The target is RuvA, a subunit of the bacterial Holliday junction branch migration complex.

Target sequence: MIALLTGRLAHKSPDAIIIDVNGVGYRVQIPFSTYYELPEEGKTVSLSIHTHVKEDSISLFGFRTLAEKEFFQLLISVSGIGPKMARDILSNIQPEELAAAIVQGNLVRLSSIPGIGKKTAERLVLELKEKVRKMDVAPSAQEAPSSEAPAEVADDVASALVNLGYKEAVVRKVLAEMSIEPDASTEAVLRQALKVLMK

Starting binder: GMRERLEMYLYQLGRQYMILVEMLGKELAKAARGKPDYKEMQEIKDVMFDYFVKMQVTEINLKRLARAMRRAAQQ

This is the structural model for those sequences.
């Protein structure tokens, strides 16, 4: 059972990647929202892994956070929800919002997820409500490290700040003077730059 | 397919954005309704700043999605 992979991102596509771990290439299926947070090919990536075993196949599903992996495992335990549907659900709703909708019995929100009808939404609430209530899932979105290239993150943050009305020269100077860690998330970089600019 | 997965992610981002706008609006209404003391005003400002940052990150992710969709279309 493979639970974690850390290695070089040898191939990147929206629904699957290859992680090269010392010469062994692991094909890992991912939610599309995870694809967006991954670095460029050639960079190091670390993902939480669910190993899905069938009689004639082994599939790896990868997640940025343990919370995403744990929700994936809960989702596949529900009758009528397979690994591909669970991946697609997690591409459409964050774990914190999904937890709230399940605990509250919000069938309208759950059935608004593509591929989830009223019966599936009812099963989600019925089967997962108590399990999700016992999970220690914080309702606030937590900052996650970004695996994107530092230059691309800086450019995206700069563009967002200019669109907010800050002068580009000022924005570029602030970003150039910041000590940005290579694995800093887009949110972290944006938050730090805004604190400087708003003073 | 890939196109359908990209469209689902676009849907997710749009819904996240609307939730963040609603939460920011609730904090603005709270700040406008009462006469909060200095400590309460600082707490309101901190929460509003957090939602504002998350809204900006969501907009950045929408631009990243547009780039991903263009790259996918060039296959």
């Amino acid at each position: 059972m493979i639970a974690l992979l850390t290695g070089r991102l040898a191939h990147k596509s929206p629904d699957a990647i290859i992680i090269d771990v010392n010469g062994v290439g692991y094909r890992v299926q991912i939610p599309f929202s995870t694809y967006y947070e991954l670095p460029e090919e050639g960079k190091t990536v670390s993902l939480s892994i669910h190993t899905h075993v069938k009689e004639d196949s082994i599939s790896l599903f990868g997640f940025r956070t343990l919370a995403e992996k744990e929700f994936f495992q809960l989702l596949i335990s529900v009758s009528g929800i397979g690994p591909k549907m669970a991946r697609d659900i997690l591409s459409n709703i964050q774990p914190e919002e999904l937890a709230a909708a399940i605990v509250q019995g919000n069938l309208v929100r759950l059935s608004s997820i593509p591929g989830i009808g009223k019966k599936t939404a009812e099963r989600l609430v019925l089967e997962l409500k108590e399990k999700v209530r016992k999970m220690d899932v914080a309702p606030s979105a937590q900052e996650a490290p970004s695996s994107e290239a530092p230059a691309e993150v800086a450019d995206d943050v700069a563009s967002a700040l200019v669109n907010l009305g800050y002068k580009e020269a000022v924005v570029r100077k602030v970003l150039a003077e910041m000590s940005i860690e290579p694995d800093a998330s887009t949110e972290a970089v944006l938050r730090q730059a805004l604190k400087v600019l708003m003073k | 397919g890939m196109r359908e997965r990209l469209e689902m992610y676009l849907y997710q981002l749009g819904r996240q954005y609307m939730i963040l706008v609603e939460m920011l609006g609730k904090e603005l209404a709270k700040a406008a309704r009462g006469k909060p003391d200095y400590k309460e005003m600082q707490e309101i400002k901190d929460v509003m700043f957090d939602y504002f940052v998350k809204m900006q990150v969501t907009e950045i992710n929408l631009k990243r999605l547009a780039r991903a969709m263009r790259r996918a279309a060039q296959q």

All structures here are computed rather than measured, and each change in binding reflects how a structure prediction model judges that variant's interface.

What happens when the starting binder, our first reference, receives the swaps D50Q and K63G? The modelled interface deteriorates sharply, and the binder cannot be placed reliably. D50, in the binder's second helix, forms a salt bridge with target R191, while K63 only grazes target S159 and N163. Losing the bridge or loosening the helix with glycine could each be responsible.

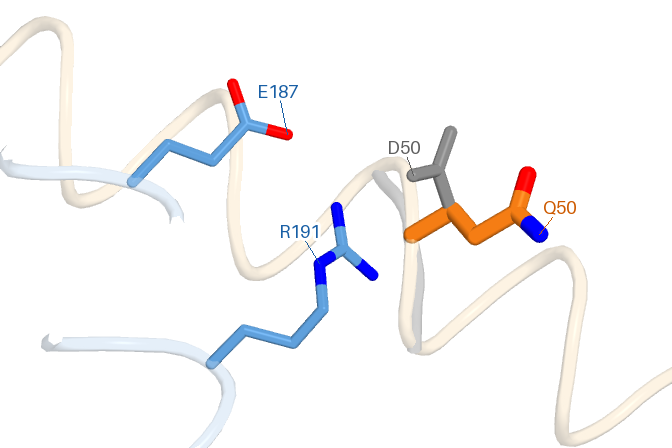
D50Q beside target E187 and R191, with the variant overlaid on the earlier pose; in the close-ups, old side chains are gray, new ones orange and target residues blue. Only one of the repeated predictions is pictured each time, with dashes for its possible hydrogen bonds; some don't hold up in repeat predictions, and the text doesn't count them.

How does F49Y fare in the binder's second helix? Again the modelled interface deteriorates badly, leaving the pose uncertain. F49 lies against target R191, L194, K195 and M198. Tyrosine adds only a hydroxyl, which suggests that this largely greasy surface has no room or no partner for it.

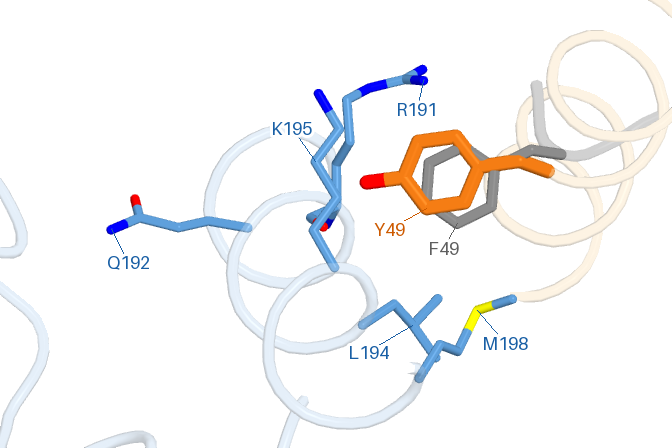
F49Y overlaid on the earlier pose, with target R191, Q192, L194, K195 and M198.

What about L24Y in the first helix together with A68R in the second? The modelled interface improves, and this variant becomes the reference. Neither new side chain holds a consistent contact, although A68 previously skimmed target F32, Y35 and Y36. The pose shifts: binder Y51 gains packing and a hydrogen bond with target R109, two like-charge encounters ease, and binder R64 loses its salt bridge to target E148. The benefit may be indirect, and neither swap can be credited alone.

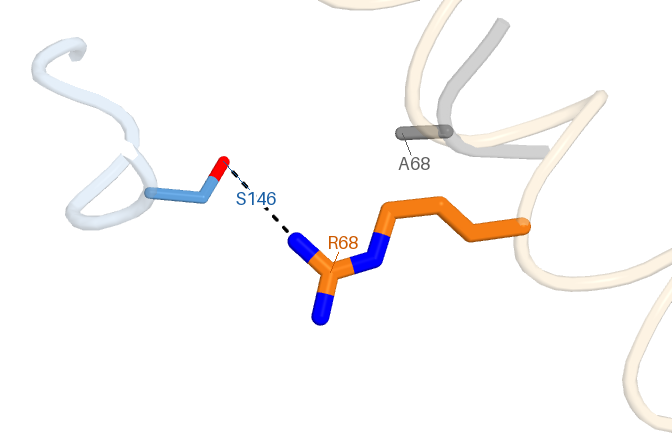
A68R near target S146, with the old binder overlaid on the new pose.

What follows from pairing Y11Q with F52L? The modelled interface deteriorates. Binder F52 rests against target L164 and L194, which the smaller leucine hardly reaches, and position 11 gives up a faint contact with target F32. Thinner hydrophobic packing at 52 is a plausible cause, though the swaps are not separated.

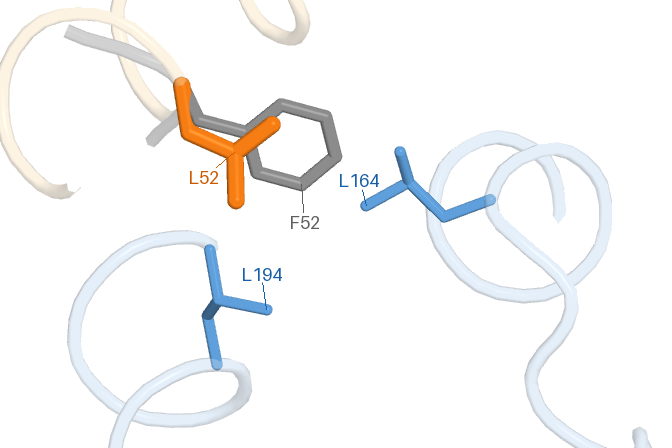
F52L with target L164 and L194.

How does the first helix respond to L20F? A large deterioration of the modelled interface follows, with no dependable placement of the binder. L20 sits against target S112, and a rigid aromatic ring may be too bulky for that spot.

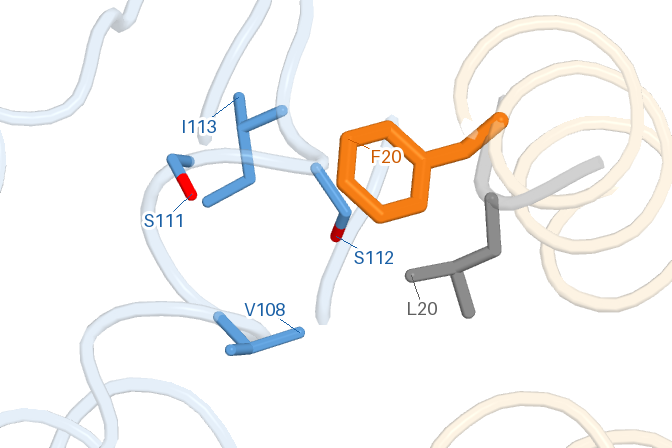
L20F overlaid on the earlier pose, with target V108, S111, S112 and I113.

What do Q16E and V57I do together? The modelled interface deteriorates. Binder Q16 hydrogen-bonds to target S112 and the backbone of N92, whereas glutamate, which cannot donate a hydrogen bond when charged, keeps no lasting contact. Isoleucine at 57 extends the packing from target E187 to T186 and L190, but the pose shifts and binder Y51 lets go of target R109. The lost polar contacts may outweigh the extra packing, though neither swap is tested alone.

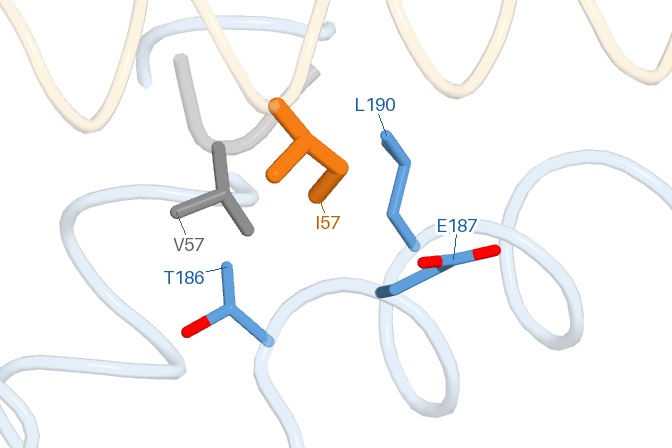
V57I with target T186, E187 and L190.

What is the effect of V53H in the second helix? The modelled interface deteriorates severely, and the pose becomes unreliable. Binder V53 nestles against target E187 and R191, between whose side chains a larger, more polar ring probably fits poorly.

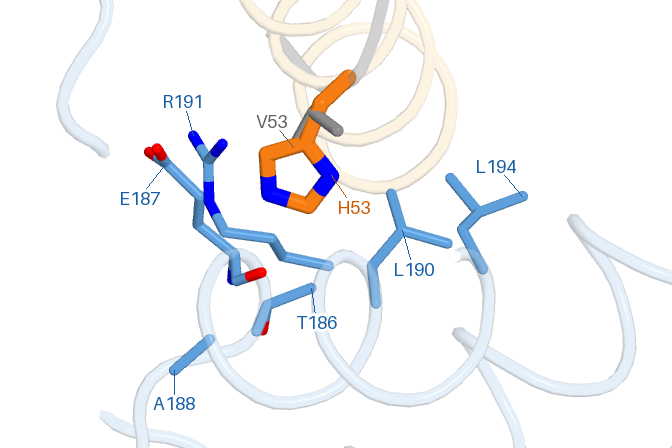
V53H overlaid on the earlier pose, with target T186, E187, A188, L190, R191 and L194.

And E40Y, further back along that helix? Here the modelled interface improves, so Y40 joins the reference. The binder's glutamate only brushes target K118, while tyrosine settles against target V108, a hydrophobic partner that likely suits its ring. Binder Y51 also gains a hydrogen bond to target E97.

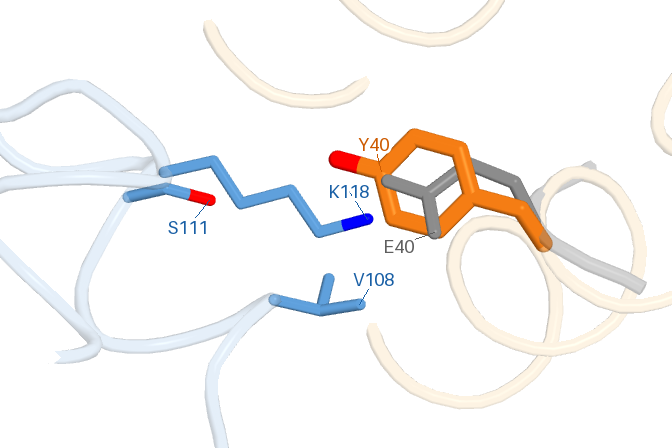
E40Y with target V108, S111 and K118.

What comes of combining V53W with R71L? The modelled interface deteriorates steeply, and no trustworthy pose emerges. Binder R71 has only a marginal contact with target E152, whereas V53 fits against target E187 and R191. R71L may contribute, but the result with histidine points to crowding at 53 as the likelier explanation.

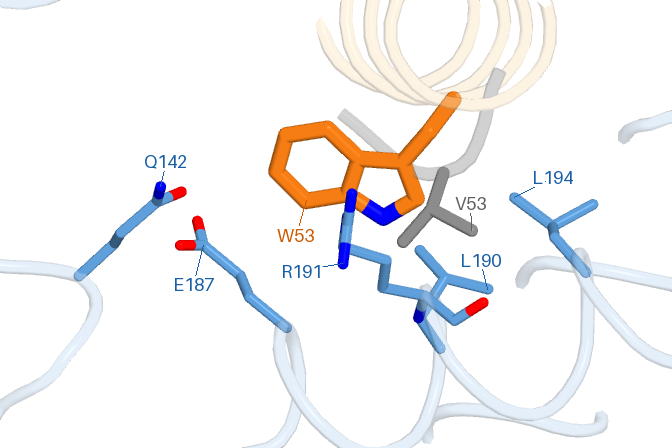
V53W with target Q142, E187, L190, R191 and L194.

Does M8R in the first helix make a difference? The modelled interface is essentially unchanged, and the reference keeps M8. Methionine touches target Y36 and E37; arginine retains the first contact and makes a salt bridge of the second. Meanwhile, binder I19 and L20 lose their packing with target P114 and S112, respectively, perhaps cancelling the gain.

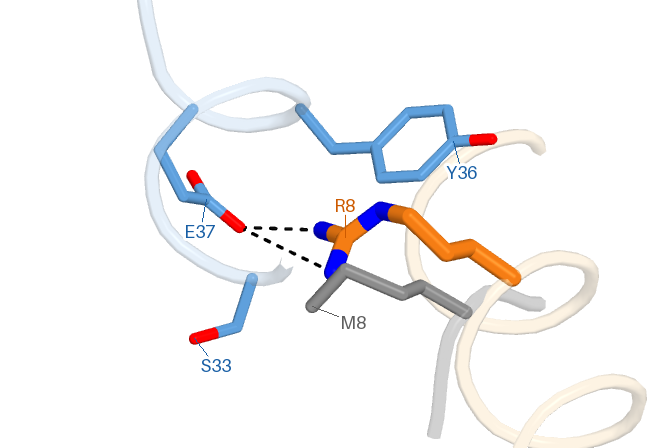
M8R with target S33, Y36 and E37.

Where does F49E lead? It brings a large deterioration in the modelled interface. The binder's phenylalanine covers target R191, L194, K195 and M198, but glutamate merely grazes M198 and pairs with neither positive residue. Contacts elsewhere rearrange, and binder Y51 loses its hydrogen bond to target R109. Together with F49Y, this suggests that the site prefers a wholly nonpolar side chain.

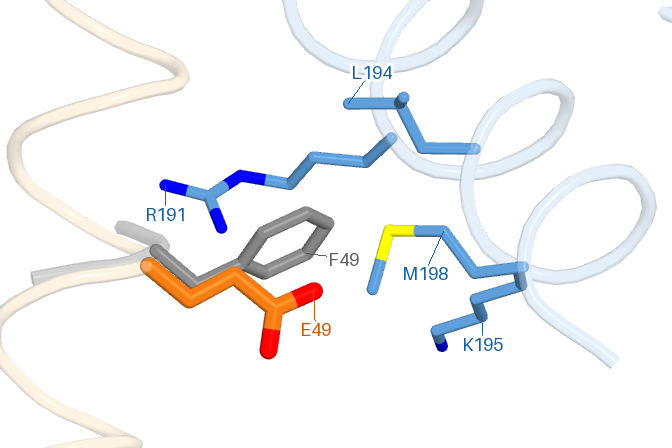
F49E with target R191, L194, K195 and M198.

How do M23F and R67L fare as a pair? The modelled interface deteriorates greatly. Binder position 23 meets target S111 and S112 with either side chain. Leucine at 67, however, forfeits the salt bridge to target D156, and binder R64 stops resting against target T186. The missing charge pair is the clearer suspect, although the ring at 23 cannot be ruled out.

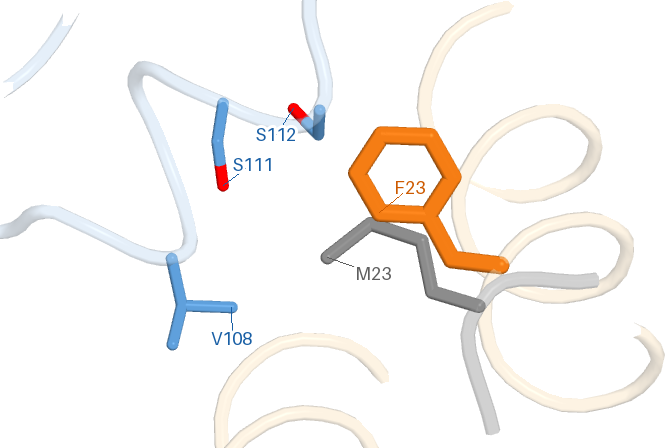
M23F with target V108, S111 and S112.

What happens with L20A? The modelled interface holds about level, and L20 stays. Alanine no longer reaches target S112, and binder Q16 and M23 also lose contacts there, while new ones appear, including a salt bridge from binder R5 to target E37. Set beside L20F, this implies that position 20 tolerates trimming better than added bulk.

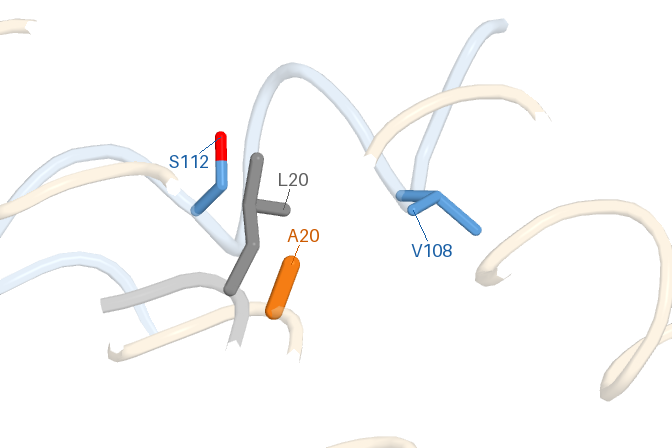
L20A with target V108 and S112.

What does E43Q do in the second helix? It leaves the modelled interface much as it was and is not carried forward. Both binder side chains only skim target V108, so the charge here seems to matter little.

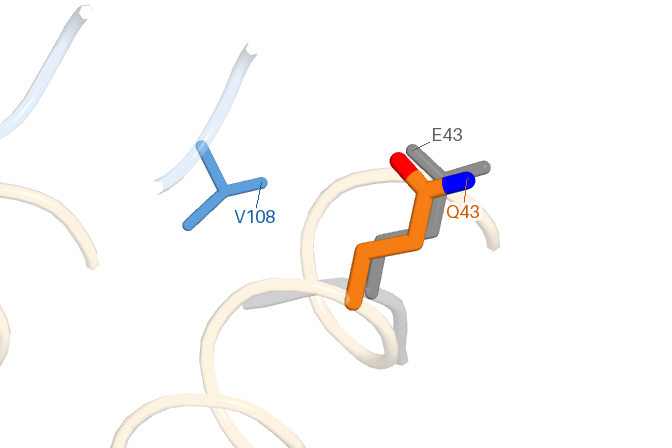
E43Q with target V108.

And what of Y51K in the same helix? The modelled interface improves, making this variant the reference. Binder Y51 hydrogen-bonds to target E97 and R109 and leans on the latter. Lysine instead forms a salt bridge with E97, which apparently outweighs having the positive R109 nearby. The first helix may contribute too: binder E4, R5 and Q12 gain packing with target Y36, E37 and N92, respectively, although Q16 and M23 lose some contacts.

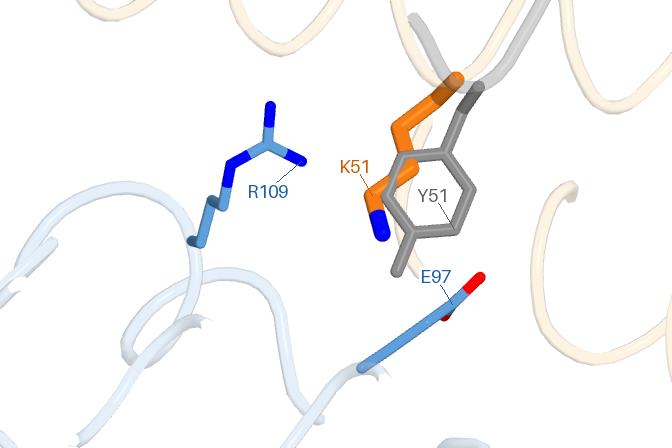
Y51K with target E97 and R109.

The best design overall carries L24Y, E40Y, Y51K and A68R. Its modelled interface is confidently predicted and greatly improved over the start, and binder R68 now forms a salt bridge with target E148.

Final binder: GMRERLEMYLYQLGRQYMILVEMYGKELAKAARGKPDYKYMQEIKDVMFDKFVKMQVTEINLKRLARRMRRAAQQ

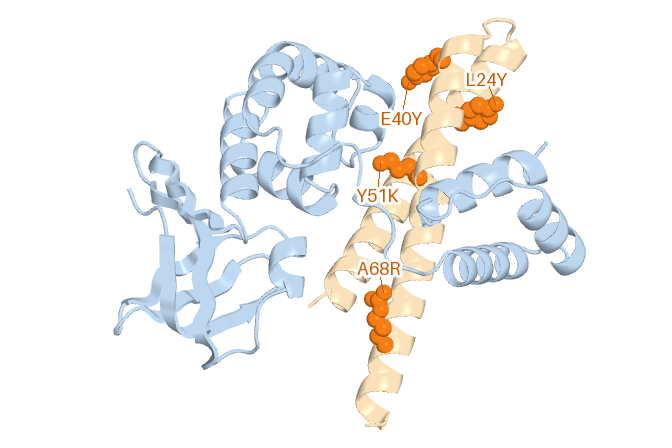
The whole final complex, with the target pale blue, the binder pale orange and side chains that differ from the start as orange spheres.

What, then, does RuvA want from a binder? The predictions favor a nonpolar core on the binder's second helix: phenylalanine at 49 against target L194 and M198, a compact valine at 53 beside target E187 and R191, and, less certainly, phenylalanine at 52 over target L164 and L194. An aromatic ring at 40 extends the packing to target V108.

Around that core, the predictions favor complementary charges, most directly lysine at 51 facing target E97. The best design also pairs binder D50 with target R109 and R191, K54 with E187, and R64 and R67 with D156, though none of these is tested alone. On the first helix, it keeps a neutral glutamine at 16 to hydrogen-bond with the target's N92 backbone, and position 20 accepts leucine or alanine.

The modelled results argue against polar groups at 49 and rings at 20 or 53. More tentatively, since these swaps come in pairs, they discourage removing the charge at 50 or 67, shrinking 52, or making 16 acidic.